# Shaping a nanobody against a Streptomyces carrier domain

The target is a carrier domain-containing protein from Streptomyces, and the sequence used here may be just one domain of it.

Target sequence: MTGSPATPDEDRLIEPLRAIWAEVLGRDVEPDDDFLDLGGGSLHAIRIVHRVEEEYATELSVRSVLETRTVVRMARHLARVLHTERP

Starting nanobody: EVQLVESGGGLVRAGGSLRLSCAASLRPEYFGKYQMGWFRQDPGKEREFVAAINMAVGITSYPDSVKGRFTISKDNARNAVYLQMNNLKPEDTAVYYCAVQLYDRELGRLVNYWGQGTQVTVSS

Backbone model:
């Protein structure tokens, strides 16, 4: 649900994730843009996940990208993953 | 190949403080693209998670047993992390292991590396 302010951890992830999305999709991306409206498909989602896993040393499912739909929501999800992850 | 060097362990009275350090030797392609953390192990028990920090974004994680008493921090220039341990209790006595987790580009998966450990002993 919307309405909750982003945490400092979430805020730090928004711009890097936006940049990854923009690079993979080959177009400008705003943090609240819908992945599907941007023309995103499963191959784009796979590439985004791969880039994120390498950059942040973590595991994400391709499904999580599709379900979050926006950079803002993906940042929230990634922050939760990183906060609870134990190497 | 990643190599880890821990230091800073020792003997301290309950209520005291210690600061552990760990430096990683790793290839430049992994700089800033890994997690580092600390685990501890009592003789005869499983390793217990103590603290972790993501070197790319600085997000930290702690179990309830140390939250508020232990703080992990990073120095990306040295590929190092530090564990500040305050208000130490006898229950914190253990061998403390530094760990690195990174995405191995050749293997296409996460891999873990461990240090040799440093002893922390907290006396009553």
């Amino acid at each position: 649900m919307t309405g909750s302010p982003a945490t400092p951890d979430e805020d730090r992830l928004i711009e890097p994730l936006r940049a990854i999305w923009a690079e993979v999709l080959g177009r400008d991306v705003e943090p609240d843009d819908d992945f599907l409206d941007l023309g995103g498909g499963s191959l784009h989602a796979i590439r985004i996940v791969h880039r994120v896993e390498e950059e942040y040393a973590t595991e994400l499912s391709v499904r999580s990208v599709l379900e979050t739909r926006t950079v803002v929501r993906m940042a929230r999800h990634l922050a939760r993953v990183l906060h609870t992850e134990r190497p | 190949e990643v190599q880890l060097v821990e230091s800073g362990g020792g003997l301290v009275r309950a209520g005291g403080s210690l600061r552990l350090s760990c430096a990683a030797s790793l290839r430049p392609e992994y700089f800033g693209k890994y997690q580092m953390g600390w685990f501890r192990q009592d003789p005869g028990k499983e390793r217990e998670f103590v603290a972790a920090i993501n070197m790319a974004v600085g997000i930290t994680s702690y179990p309830d047993s140390v939250k508020g008493r232990f703080t992990i921090s990073k120095d990306n220039a040295r590929n190092a992390v530090y564990l500040q341990m305050n208000n130490l209790k006898p229950e914190d006595t253990a061998v403390y292991y530094c760990a690195v987790q990174l995405y191995d580009r050749e293997l296409g998966r996460l891999v873990n590396y461990w240090g040799q450990g440093t002893q922390v002993t907290v006396s009553s």

Numbering runs sequentially along each chain, without an antibody scheme. On the target, the site includes an acidic helix end (E53, E54, E55, then Y56) and the following loop (A57, T58, E59). Beside them lie a helical patch (D9, R12, L13, A79, L82, H83) and the C-terminal tail (E85, R86, P87). Every structure and effect described here is a computed prediction, not a measurement.

Each mutant is built on and compared with the reference, the best design so far, which is initially the starting nanobody. Mutations are always in the binder.

## 1. Y103T

Y103 in CDR3 rests against the target's E53 and E54. Replacing it with threonine gives a large predicted loss. No reliable binding pose emerges, so new contacts cannot be read, but threonine may be too short to reach these glutamates.

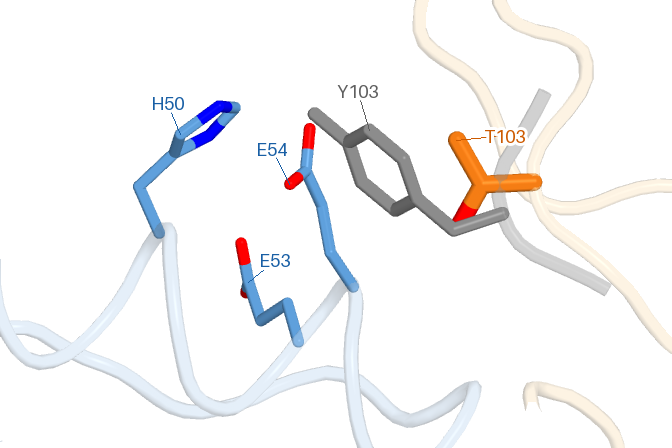
Y103T laid onto the reference pose, with the old side chain gray, the new one orange, and target H50, E53 and E54 blue. These views use one predicted model apiece and draw its polar contacts as dashes; only those that persist from model to model count as bonds in the text.

## 2. S61E

S61 in CDR2 hydrogen-bonds to the backbone of target H83. Glutamate here is predicted to impair binding severely, and the binder's placement becomes uncertain. A longer, charged side chain probably cannot stand in for a small hydroxyl so close to the target's backbone.

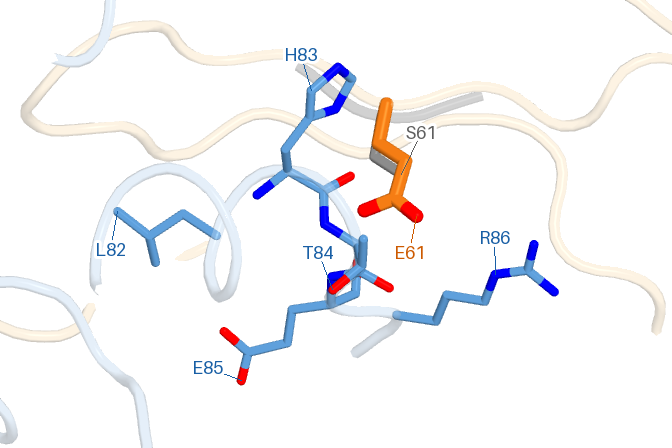
S61E laid onto the reference pose, near target H83, T84 and E85.

## 3. Y103E

The tyrosine lying against target E53 and E54 now becomes glutamate. The predicted loss is large, with no dependable pose to inspect. Repulsion is a likely cause, since the mutation points an acid at an acidic surface.

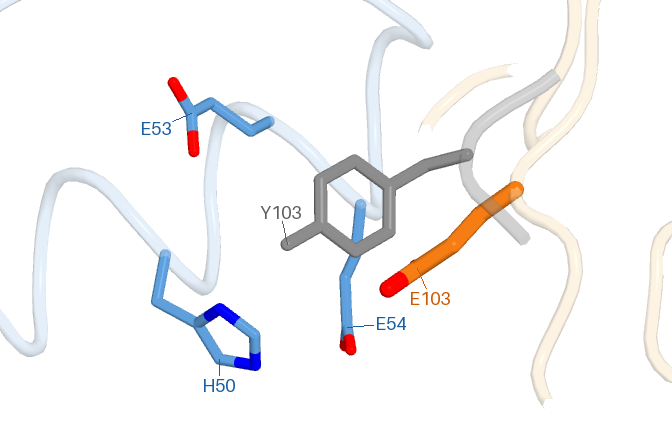
Y103E laid onto the reference pose, with target H50, E53 and E54.

## 4. L110F

L110 in CDR3 lies along the target loop of A57, T58 and E59. Phenylalanine in its place is predicted to impair binding. The ring keeps those contacts and reaches target E53, but the binder's Y103 loses its own contact with E53. The extra bulk may crowd this neighbor.

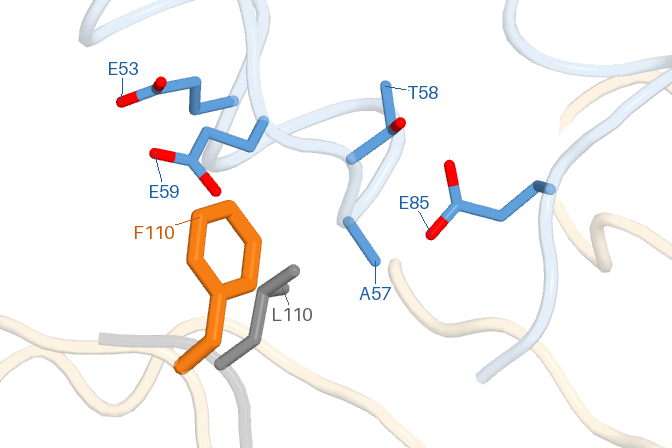
L110F beside target E53, A57, T58 and E59.

## 5. Y103K

Lysine takes the place of the tyrosine that touches target E53 and E54. The result is a predicted gain, and this mutant becomes the reference. K103 lies against E53 and forms a salt bridge with it. Together, the variants suggest that this position rewards reach and complementary charge: threonine is short, glutamate is repelled, tyrosine reaches, and lysine both reaches and attracts.

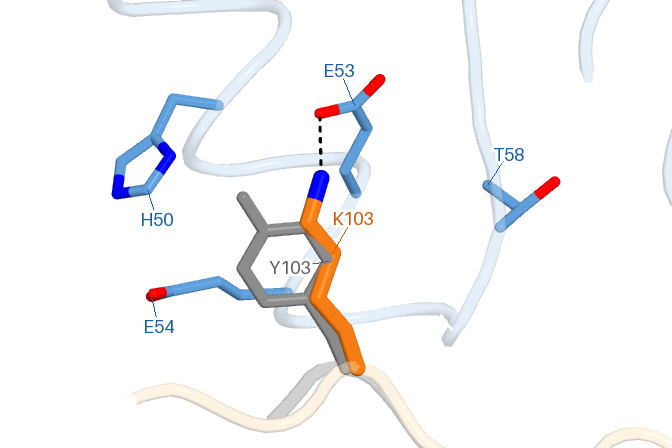
Y103K with target H50, E53, E54 and T58.

## 6. Q35K/I59V/K103Y

Q35 in CDR1 hydrogen-bonds to target E85 and the backbone of A57. I59 in CDR2 nestles among target D9, A79, L82 and H83, while K103 pairs with target E53. Changing all three brings a large predicted loss.

K35 keeps the A57 bond and makes a salt bridge to E85, but V59 touches only H83, and Y103 gives up the E53 bridge. The pose shifts: binder V57 lets go of target R12 and L13, and binder T60 loses its backbone bond to H83. Undoing Y103K probably explains part of the loss, and thinner packing at position 59 may add to it, but the shares cannot be separated.

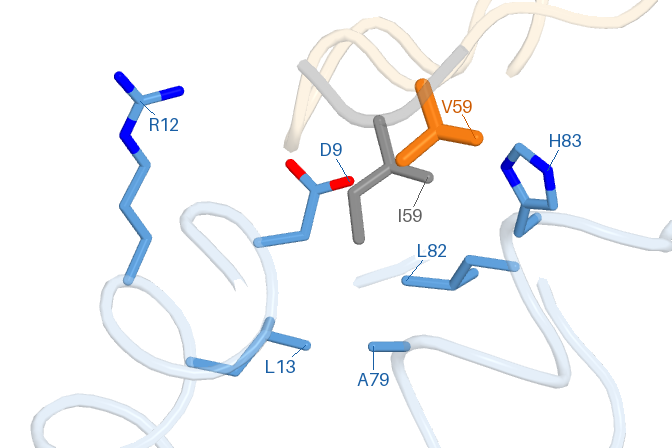
I59V among target D9, A79, L82 and H83.

## 7. A52S/I59N/T60S

In CDR2, A52 touches target P87, I59 fills the helical patch, and the backbone of T60 bonds to target H83. The combination is predicted to impair binding greatly, leaving no trustworthy pose. Polar asparagine in the partly hydrophobic seat of I59 is a plausible cause, though it is not tested alone.

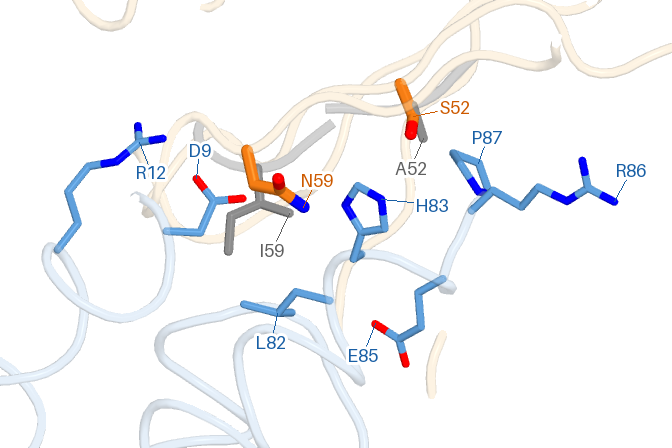
I59N and A52S with target D9, L82, H83 and P87.

## 8. L110R

The leucine covering target A57, T58 and E59 becomes arginine. A large predicted loss follows. R110 makes a salt bridge to target E85 but leaves E59. Elsewhere, binder A56, I59 and K103 lose their packing against target Y56, A79 and E53, respectively. The new ion pair apparently comes at the cost of fit across the interface.

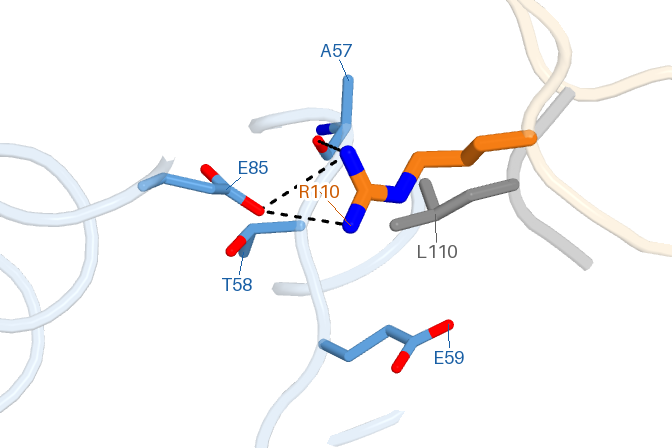
L110R with target A57, T58, E59 and E85.

## 9. L102I

L102 in CDR3 only grazes target A57. Isoleucine leaves predicted binding essentially unchanged, and the reference stays. The new side chain is just as marginal to the interface, which probably explains why its shape matters little.

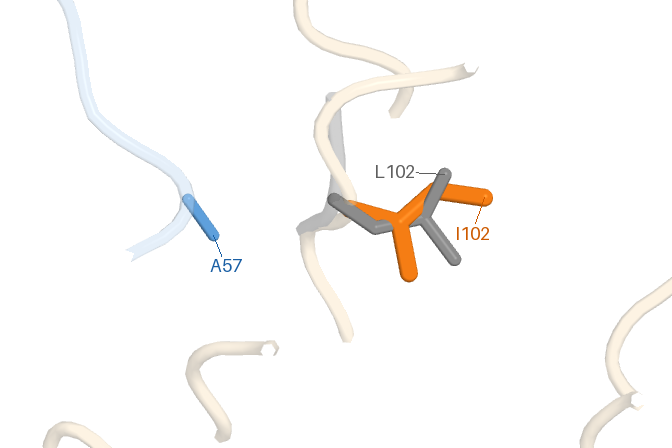
L102I beside target A57.

## 10. Q35L

Q35 touches target E85 and hydrogen-bonds both to it and to the backbone of A57. Leucine is predicted to impair binding sharply, and no convincing pose is found. Its side chain can form neither bond, which suggests that this reference depends on polar links to A57 and E85.

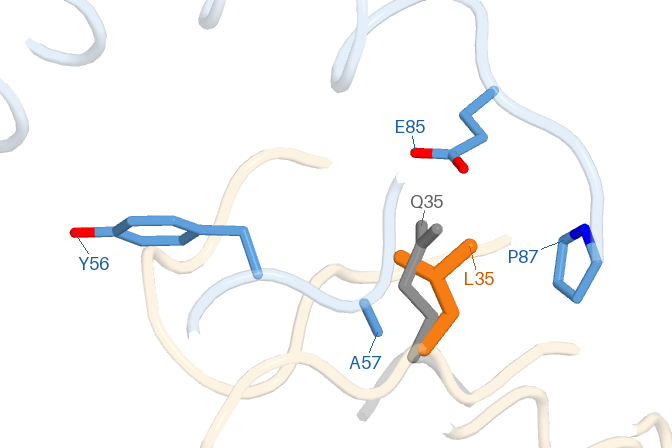
Q35L laid onto the reference pose, with target Y56, A57, E85 and P87.

## 11. T60L

T60 hydrogen-bonds to target H83 through its own backbone. With leucine there is no appreciable predicted change, and the mutation is not kept. The bond survives, as one might expect when the side chain takes no part in it.

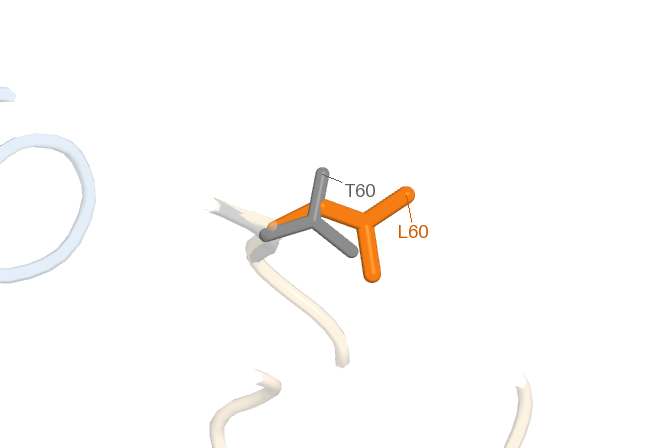
T60L, with no target residue near enough to draw.

## 12. Y34K

Y34 in CDR1 makes only glancing contact with target A57. Lysine here produces a predicted loss. K34 brushes A57 just as lightly, so the target contacts do not explain the result.

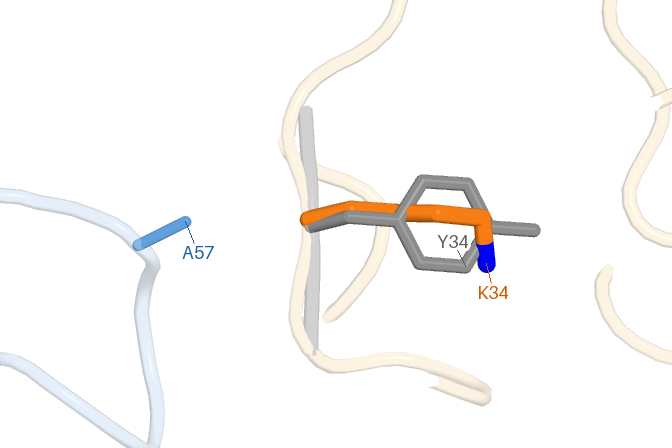
Y34K beside target A57.

## 13. Q101R/L102I/N112S

In CDR3, Q101 rests on target P87, while L102 and N112 merely skim target A57 and P87, respectively. Together the mutations are predicted to improve binding, and all three join Y103K in the new reference.

R101 keeps the P87 contact, forms a salt bridge with target E85, and hydrogen-bonds to the backbones of target A57 and R86. I102 and S112 remain peripheral. Binder V57 gains packing against target R12, and binder A99 against P87, while Q35 loses its bond to A57. Arginine linking the target's loop and tail is an appealing explanation, but no mutant isolates it, so the gain belongs to the set.

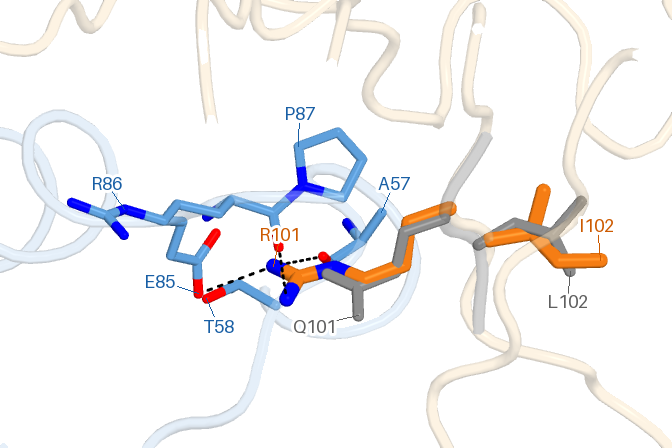
Q101R and L102I with target A57, E85, R86 and P87.

## 14. L110R

Arginine again replaces the leucine on target A57, T58 and E59, now with R101 present. The predicted loss is large. R110 touches T58 and E59 and bonds to the A57 backbone, as Q35 does once more. However, binder K33 in CDR1 loses its packing and salt bridge with target E55, and V57 loses its packing against R12. As in mutant 8, the long side chain seems to disturb contacts elsewhere.

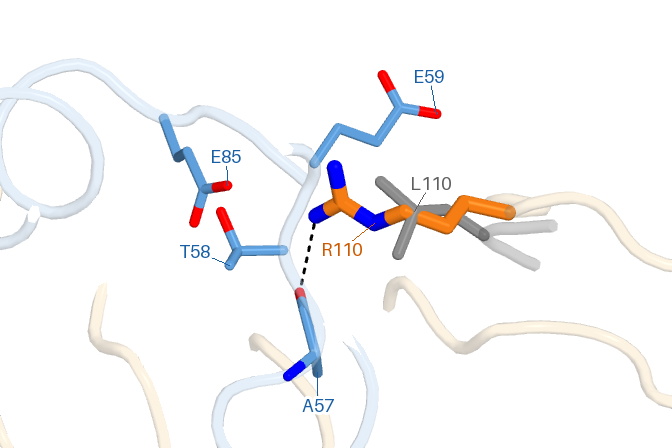
L110R near target A57, T58, E59 and E85.

## 15. F31R

F31 in CDR1 has no consistent contact with the target. Arginine is predicted to be about neutral and is not carried forward. R31 finds no lasting partner either, so the added positive charge probably has little to act on.

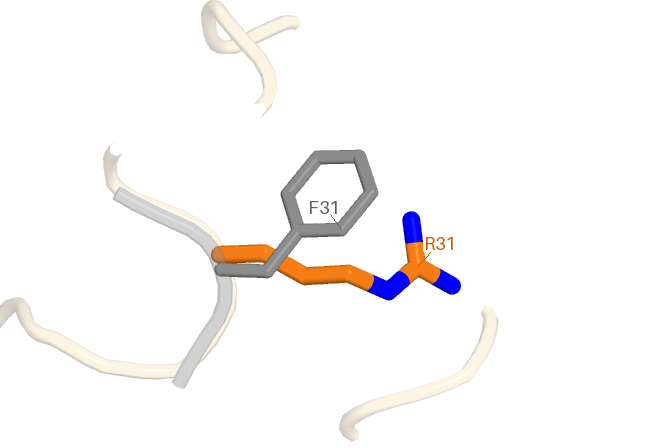
F31R, with no target residue within drawing range.

## 16. L110K

This time lysine replaces the leucine along target A57, T58 and E59. It is predicted to impair binding strongly. K110 touches T58 and E59, bonds to the A57 backbone and pairs with target E85, and Q35 regains its A57 bond. Yet K33 again parts from target E55, and V57 loses its packing against R12. Every replacement tried at position 110 is longer or bulkier than leucine, suggesting that a compact hydrophobic residue lets the rest of the interface settle.

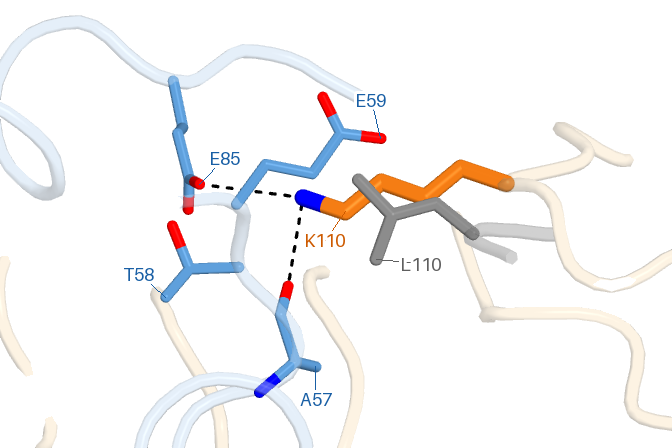
L110K with target A57, T58, E59 and E85.

## 17. G37S/V57P/T60N

G37 in CDR1 scarcely reaches target P87. V57 in CDR2 sits against target R12, L13 and Y56, with a backbone bond to R12, and the T60 backbone bonds to target H83. The triple mutant shows a predicted loss.

Both backbone bonds persist and S37 now presses on P87, but P57 no longer packs against R12. Binder N54, I59 and S61 gain packing with target L82, L13 and H83, respectively, while A56 loses target Y56 and R101 loses P87. Serine may crowd R101, or proline may reshape CDR2; this mutant cannot tell these apart.

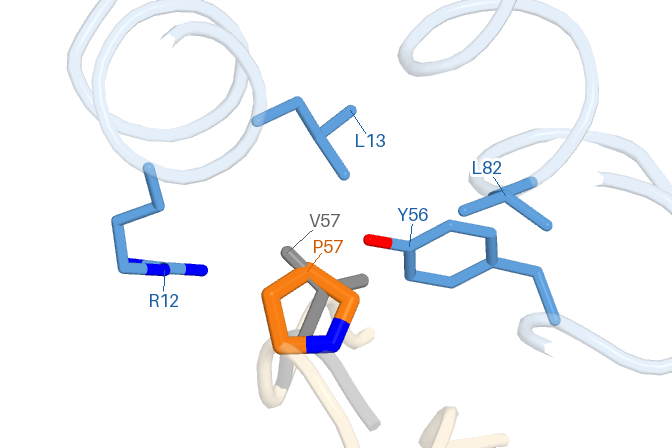
V57P with target R12, L13, Y56 and L82.

## 18. Q35I

In the current reference, Q35 hydrogen-bonds to target E85 but no longer to A57. Isoleucine yields a predicted gain and is kept. I35 fits against target E85 and P87.

Why does this differ from Q35L? R101 now supplies polar links to A57 and E85, which may free position 35 for hydrophobic packing. Isoleucine also branches differently from leucine, however, and the two are never compared in the same background.

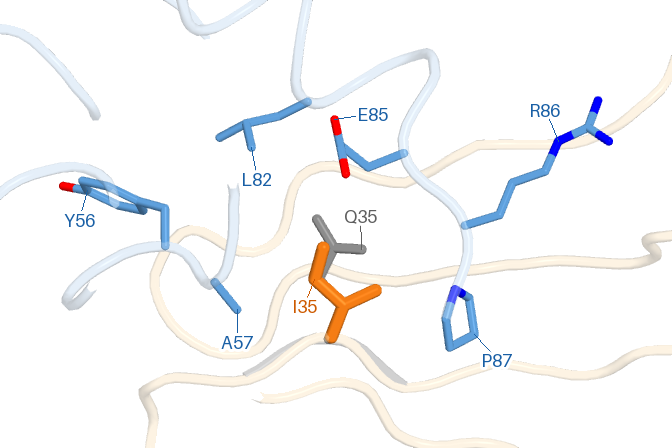
Q35I with target A57, E85 and P87.

## The best design and what the predictions favor

Mutant 18 is the best design overall. It carries Q35I/Q101R/L102I/Y103K/N112S and represents a large predicted gain over the start, with a confidently modelled interface.

Final sequence: EVQLVESGGGLVRAGGSLRLSCAASLRPEYFGKYIMGWFRQDPGKEREFVAAINMAVGITSYPDSVKGRFTISKDNARNAVYLQMNNLKPEDTAVYYCAVRIKDRELGRLVSYWGQGTQVTVSS

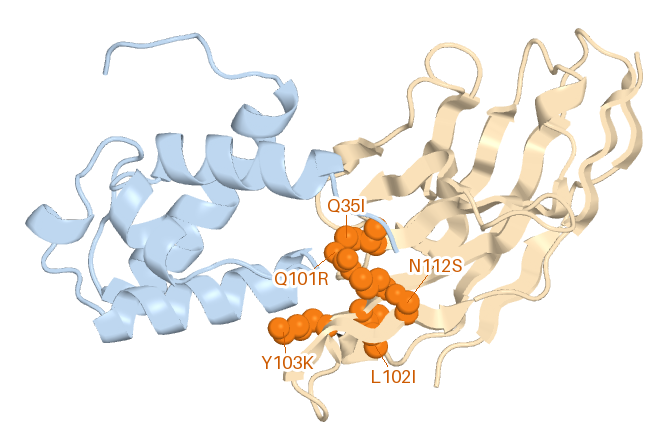
The whole final complex, with the target pale blue, the binder pale orange, and side chains that differ from the start as orange spheres.

The predictions favor long, positive side chains placed where they meet the target's glutamates without disturbing other contacts. In the final model, binder K33 pairs with E55, K103 with E53 and E59, and R101 with E85. R101 also bonds to the backbone of the target's loop and tail.

Around these charges, they favor well-fitted hydrophobic residues: leucine at binder position 110 on the target loop, and V57 and I59 on the helical patch. With R101 present, isoleucine suits position 35, joining binder A99 and the framework residues F39 and F49 around the target's tail. The binder's small polar N54 and S61 bond to the backbones of target Y56 and H83. Binder positions 31, 60 and 102 tolerate the single mutations tried.

The predictions disfavor glutamate at binder positions 61 and 103, a short residue at 103, bulky or positive residues at 110, lysine at 34, and leucine at 35 in a design lacking R101. Smaller or polar residues at 59 also look risky, although they appear only in combinations. A new salt bridge is favored when the rest of the interface survives it.